The target is a gliding motility-associated C-terminal domain-containing protein from Bacteroidota.

Target sequence: MIQNETEETEIRQPTFSIPNIFTPNGDNINDFFVIEQIPDIESSHLYIYNLSGRVLYEKMNYKNDWNGNHLPDGVYLYIYKFIYKGNEFIRKGTLTIKRR

Starting nanobody, numbered sequentially along the chain: QVQLQESGGGLVQAGGSLRLSCKASGIILSRYLGTWYRQAPGKERELVALITPAGHTITVDSVKGRFTISRDNVQNTVYLEMNNLKPEDTAVYYCNAFYVGQGLDYWGQGTQVTVSS

The predicted pose of the binder on its target:
Amino acid sequence: MIQNETEETEIRQPTFSIPNIFTPNGDNINDFFVIEQIPDIESSHLYIYNLSGRVLYEKMNYKNDWNGNHLPDGVYLYIYKFIYKGNEFIRKGTLTIKRR
Amino acid sequence: QVQLQESGGGLVQAGGSLRLSCKASGIILSRYLGTWYRQAPGKERELVALITPAGHTITVDSVKGRFTISRDNVQNTVYLEMNNLKPEDTAVYYCNAFYVGQGLDYWGQGTQVTVSS
């Protein structure tokens, strides 16, 4: 009885990769912030903040096309909000921009 | 020693309100990303709301309009104001402080919120 109650109803956060570094130096290697695409992501909203928590980049339905713009090398905060199988999830982490 | 202390949880009827507090010692909480998470029995812990050092807030859509995150820098405290509570809001609520520059996470012990129908 006890085992059966927890298996059936939970939509768990999906497993996928969000990198903590990319190198937008124009060599065609890691020039963009690429979030692993998985099936059943219905929508997304990406935020990038500086260390003081000010929004530097914001994108609805992110298309893996952000090259860090003119941001200096350093550490940033990403927040990735997404809908997966009708449920909302938020991932947060650090992101290093390193051109050299 | 860094410590985050949650308070304000309890038992409340559906439609009721609670205000959770997360008081910090050992850090200046306003320099951190302040976050409330919750974990219902048998479920994964989920992020509910966050506030950045600059005051930008993000709230999950399921509680948007009902829950408000805020901060009092003098009291070194982050709040979660919860209105129009529903039984599905029943969970242990955890405070988290995250310092982006050093990747440091601090967690409180959690406070139970129980919403009866």

All structures and binding effects described here are predicted by computer, and none has been measured in a laboratory.

## Mutant 1: position 50

What does L50->I, in the nanobody's CDR2, do to binding?

Result: Predicted binding is essentially unchanged, so the starting nanobody remains the working design. Leucine and isoleucine are hydrophobic isomers, and either one rests against target I79. Binder T59 gains a backbone hydrogen bond to target K81, with no evident benefit.

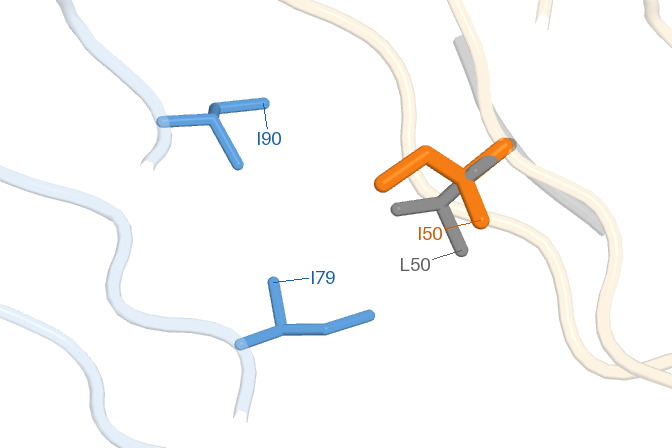
L50->I near target I79 and I90, with the old side chain in gray, the new one in orange and target residues in blue. In every panel, a dashed line is a polar contact in that particular model; only those that persist from model to model count as bonds in the text.

## Mutant 2: positions 32 and 98

What happens with Y32->H in CDR1 and F98->L in CDR3?

Result: The pair is predicted to strengthen binding and enters the working design. Neither residue at 32 makes lasting contact with the target. F98 lies against target L77 and T94, whereas the smaller leucine only grazes these and K92.

Binder T35, Y37 and L47 now pack against target K92, while E44 loses a hydrogen bond to target Q13 and V60 leaves target E88. Removing the phenyl ring may let the binder settle around K92, but neither replacement is tested alone.

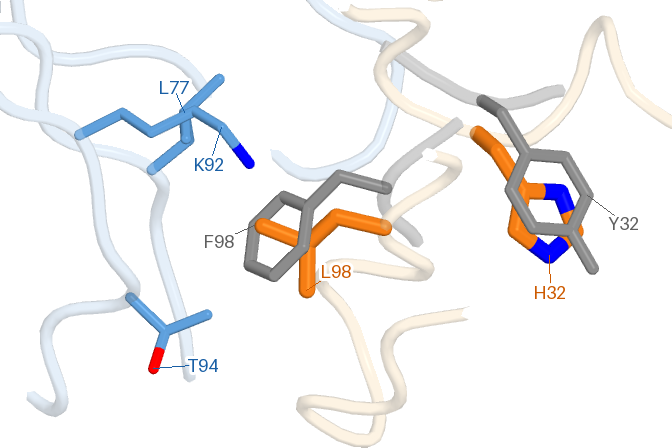
F98->L and Y32->H, with target L77, K92 and T94.

## Mutant 3: position 33

How does the binder respond to L33->V in CDR1?

Result: This mutant is expected to be a much stronger binder and becomes the working design. Valine keeps leucine's contacts with target L77 and K92, but its neighbors shift. Binder T35 and Y37 go from packing against K92 to hydrogen bonding with it, and I58 reaches target K81, although D61 loses its salt bridge to K81. The shorter side chain probably makes room for the hydroxyl groups to meet the charged tip of K92.

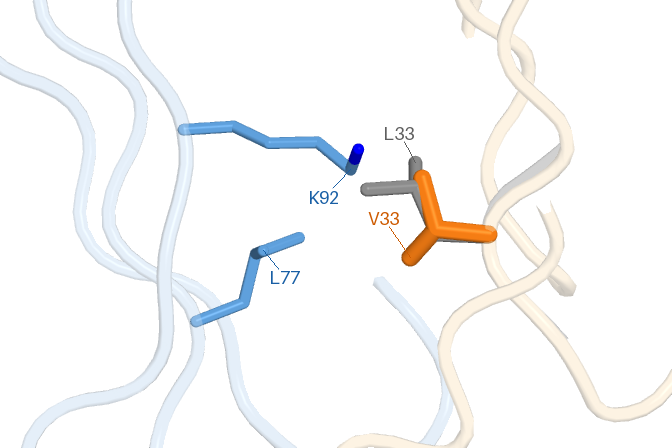
L33->V beside target L77 and K92.

## Mutant 4: position 103

What is the effect of G103->Q in CDR3?

Result: Predicted binding strengthens, and the working design takes up Q103. Glycine has no side chain and only brushes target T94. Glutamine packs against target V75 and T94 and hydrogen bonds to target T94 and T96. It appears to suit this partly polar strand surface, with methylene groups for packing and an amide for the threonines.

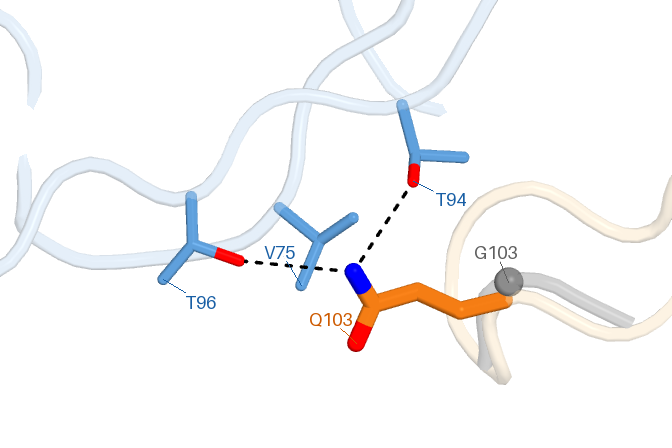
G103->Q with target V75, T94 and T96.

## Mutant 5: positions 34 and 103

What comes of G34->L in CDR1 together with Q103->N in CDR3?

Result: Together they are predicted to weaken binding greatly, and neither is kept. Asparagine, a carbon shorter than glutamine, holds on to target T94 but no longer reaches V75 or T96. Binder V60 also loses target I90. Position 34 has no steady target contact before or after, though leucine might crowd the nanobody's own fold. Either replacement could be responsible.

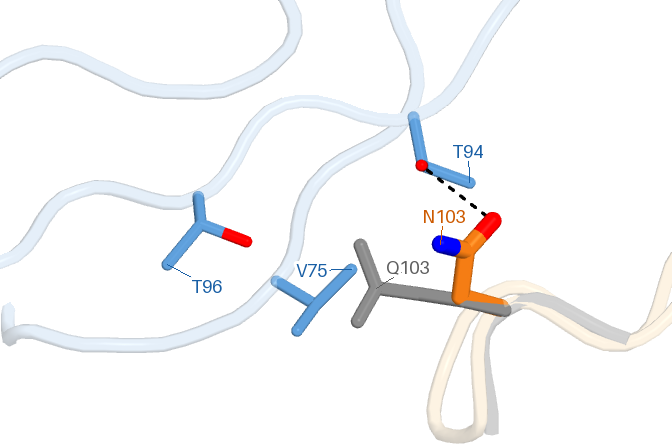
Q103->N with target V75, T94 and T96.

## Mutant 6: position 96

What does N96->Q, at the base of CDR3, change?

Result: A far weaker binder is expected, so N96 stays. Asparagine hydrogen bonds to target K92, whereas the glutamine mutant cannot be placed reliably on the target. Both carry an amide, which suggests that its exact position beside the lysine matters.

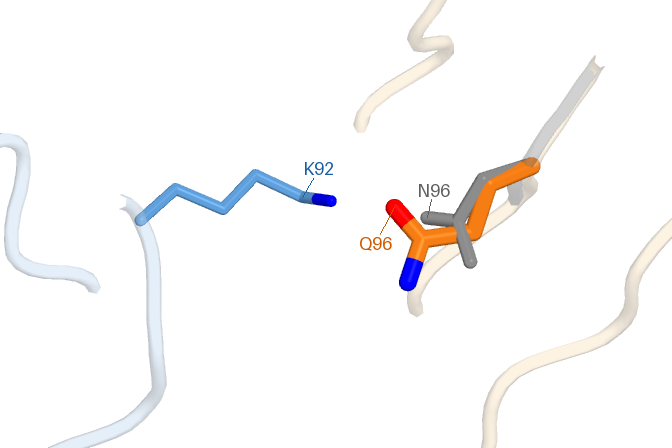
N96->Q near target K92, overlaid on the working design's pose.

## Mutant 7: positions 33 and 35

How do V33->P and T35->V, both in CDR1, affect the complex?

Result: Predicted binding weakens sharply, and both are dropped. In the working design, V33 packs against target L77 and K92, and T35 hydrogen bonds to K92. The mutant has no dependable modelled pose. Valine lacks threonine's hydroxyl and proline constrains the backbone, so either could disturb the pocket around K92.

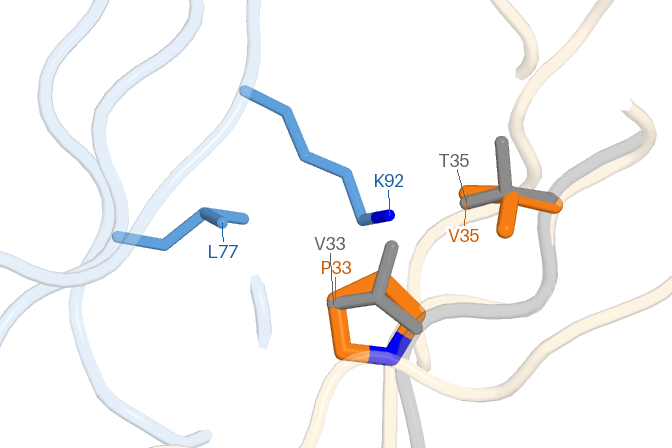
V33->P and T35->V near target L77 and K92, overlaid on the working design's pose.

## Mutant 8: positions 58 and 96

What follows from I58->V in CDR2 plus N96->P in CDR3?

Result: The combination is predicted to weaken binding severely and is set aside. I58 normally touches target Y47, I79 and K81, while N96 bonds to target K92. The mutant's placement is uncertain, so its contacts are unknown. Proline cannot supply asparagine's hydrogen bond and may distort the strand, leaving the effect of the smaller valine unresolved.

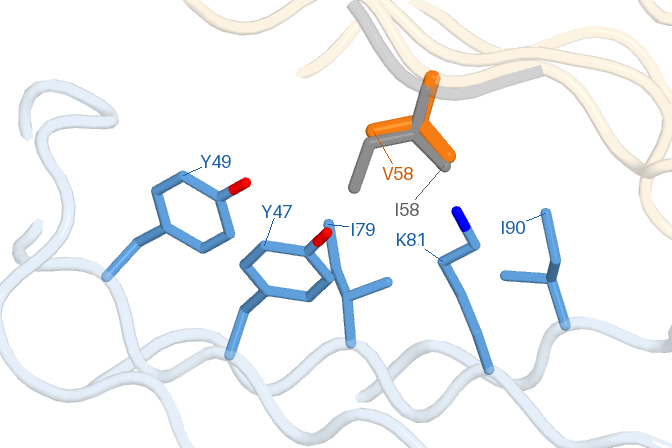
I58->V near target Y47, Y49, I79, K81 and I90, overlaid on the working design's pose.

## Mutant 9: positions 54 and 98

What about A54->L in CDR2 with L98->Y in CDR3?

Result: This mutant is expected to bind much more weakly, and the working design stands. A54 forms a backbone-to-backbone hydrogen bond with target S52 and sits against G53, while L98 by now packs against target K92 and T94. No trustworthy pose emerges for the mutant. Both replacements add bulk, and crowding at either site is plausible.

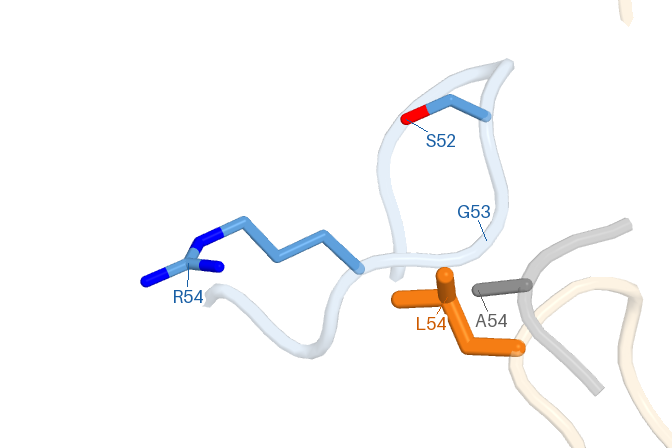
A54->L beside target S52, G53 and R54.

## Mutant 10: position 56

What does H56->S do in CDR2?

Result: It is predicted to weaken binding, so histidine is retained. H56 only lightly touches target Y49 and G53, and serine makes no lasting contact at all. Even loose cover from the histidine ring seems useful beside the target's tyrosine.

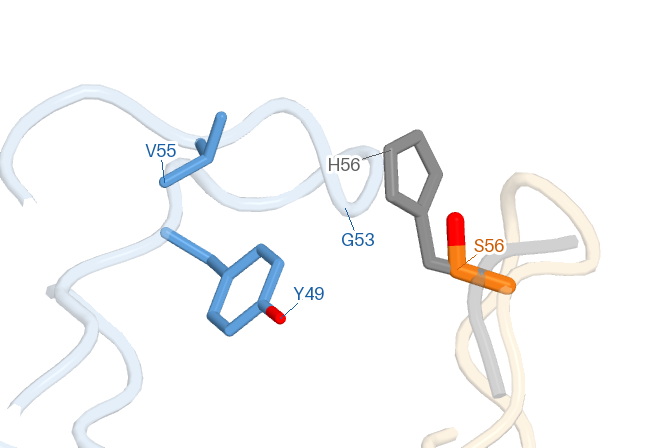
H56->S with target Y49, G53 and V55.

## Mutant 11: position 98

How does L98->V in CDR3 fare?

Result: Binding is predicted to be far weaker, and L98 remains. Leucine packs against target K92 and T94, but the valine mutant finds no convincing pose. Valine is shorter and branches next to the backbone, so it may lack the reach that both leucine and the original phenylalanine have.

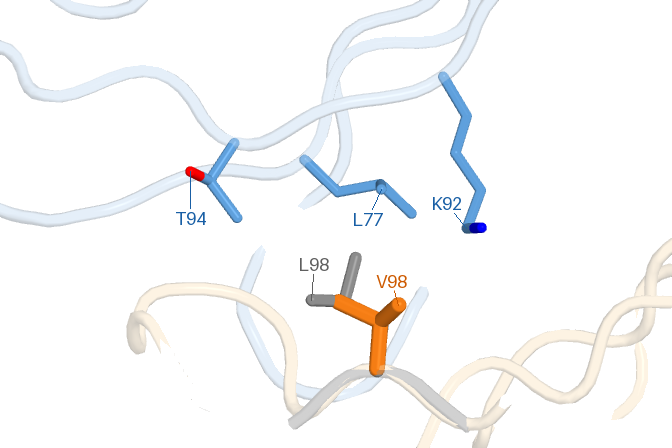
L98->V near target L77, K92 and T94, overlaid on the working design's pose.

## Mutant 12: position 58

What is the outcome of I58->F in CDR2?

Result: The replacement is expected to give a much weaker binder and is not adopted. Phenylalanine keeps isoleucine's contacts with target Y47, I79 and K81 and adds Y49. Elsewhere, binder G42 loses its backbone hydrogen bond to target R12, L47 leaves target K92, and T52 stops packing against target G53. The ring may gain its local contact by pushing the rest of the binder out of position.

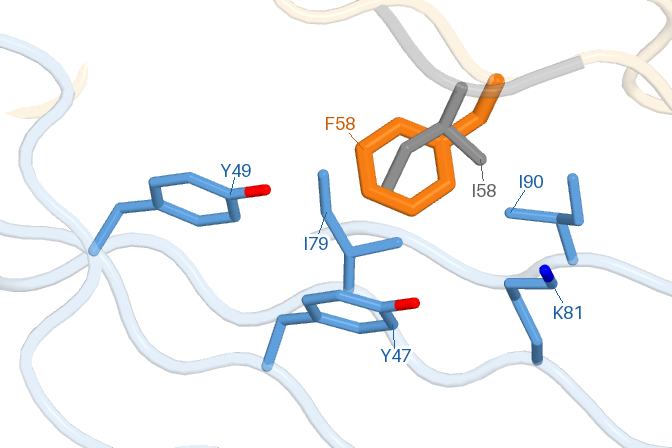
I58->F among target Y47, Y49, I79, K81 and I90.

## Mutant 13: positions 58 and 103

What happens when I58->M in CDR2 accompanies Q103->M in CDR3?

Result: A large weakening of binding is predicted, and neither carries forward. M58 keeps target Y47 and I79 but loses K81. M103 still packs against target V75 and T94, but without an amide it loses the hydrogen bonds to T94 and T96.

Binder T35 also slips from hydrogen bonding to packing against target K92, while T52 and P53 lose their packing against target G53 and S52, respectively. The lost polar contacts may matter, but the share of each replacement is unknown.

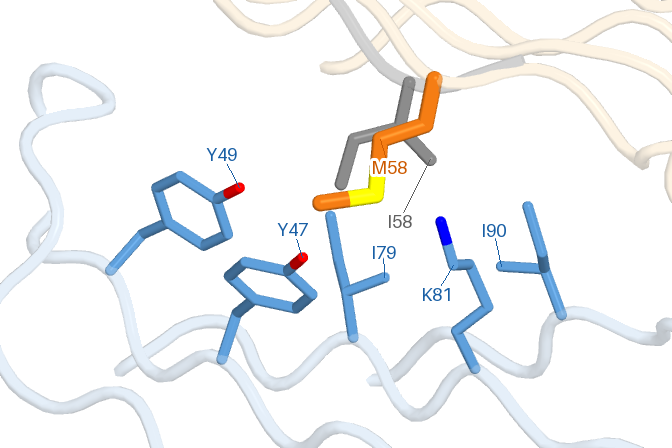
I58->M among target Y47, Y49, I79, K81 and I90.

## Mutant 14: positions 54 and 101

What do A54->Q in CDR2 and G101->W in CDR3 bring?

Result: Expected binding is much weaker, so both are discarded. A54 lies close against target S52 and G53, and G101 skims target L51 and V75. The mutant cannot be positioned with confidence. Either larger side chain could clash, and tryptophan may also restrict a loop shape that glycine allows.

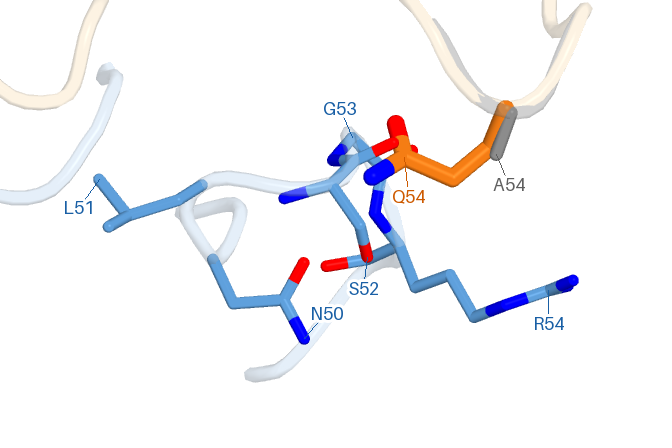
A54->Q beside the target stretch from N50 to R54, overlaid on the working design's pose.

## Mutant 15: positions 54 and 100

How does the binder take A54->H in CDR2 with V100->Y in CDR3?

Result: These are predicted to weaken binding drastically, leaving the working design unchanged. A54 meets target S52 and G53, while V100 nestles among target L51, V75, Y76 and L77. The mutant yields no reliable pose. Tyrosine may overfill that hydrophobic patch, or histidine may crowd the target loop.

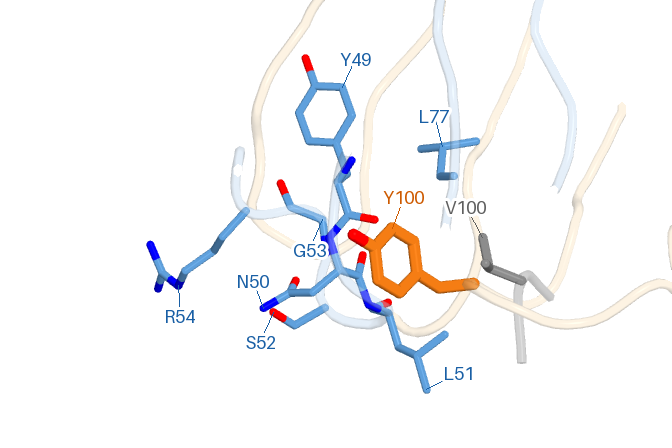
V100->Y near target Y49 through R54 and L77, overlaid on the working design's pose.

## Mutant 16: positions 50 and 57

What results from L50->I combined with T57->I, both in CDR2?

Result: The mutant is expected to be a stronger binder and becomes the working design. I50 keeps leucine's contact with target I79 and adds K92, while position 57 has no steady target contact with either residue. L50->I alone makes no clear difference in the starting nanobody, but its surroundings have since changed. The gain could therefore come from the new K92 contact, an indirect effect of I57, or both.

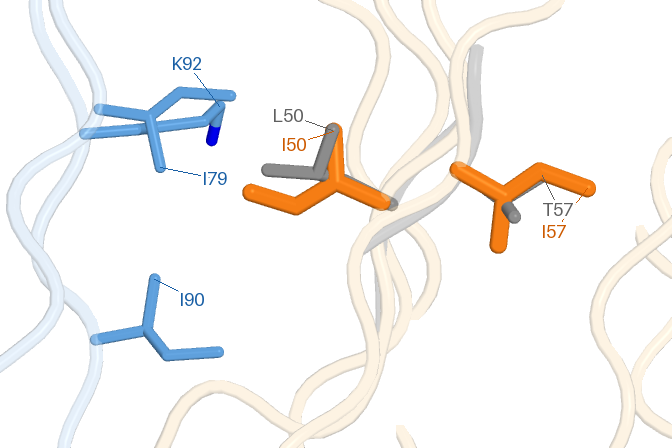
L50->I and T57->I, with target I79, I90 and K92.

## The best design

Mutant 16 is the best overall, carrying Y32->H, L33->V, L50->I, T57->I, F98->L and G103->Q. It is predicted to bind far more strongly than the starting nanobody, with a confidently modelled interface.

Final sequence: QVQLQESGGGLVQAGGSLRLSCKASGIILSRHVGTWYRQAPGKERELVAIITPAGHIITVDSVKGRFTISRDNVQNTVYLEMNNLKPEDTAVYYCNALYVGQQLDYWGQGTQVTVSS

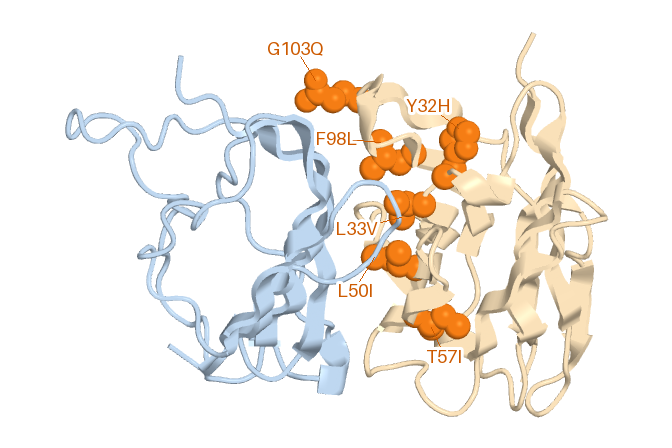
The whole final complex, with the target in pale blue, the binder in pale orange and side chains that differ from the start as orange spheres.

## What does this target want from a binder?

The predictions favor a close fit around target K92. Binder T35, Y37 and N96 offer hydrogen bonds to it, while the aliphatic V33, L47, I50 and L98 pack against it. Size matters here, with valine preferred to leucine at 33, leucine to valine at 98, and asparagine to glutamine at 96.

In CDR3, the favored arrangement has V100 on the target's hydrophobic patch around L51 and L77, and a long polar side chain, Q103, reaching target T94 and T96. In CDR2, it has I58 against target Y47, I79 and K81, the H56 ring beside target Y49, and T52, P53 and a small A54 along target S52 and G53. Framework residues complete the modelled interface, with G42, K43 and R45 meeting the target's E10 to Q13 stretch, and V60 and D61 meeting target E88.

The predictions argue against phenylalanine at 58 and serine at 56. They also disfavor added bulk at 34, 54, 100 or 101, proline at 33 or 96, and the loss of hydrogen bonds from 35 or 103, although these changes are seen only in pairs. Above all, they favor side chains that fit their own site while preserving the contacts around them.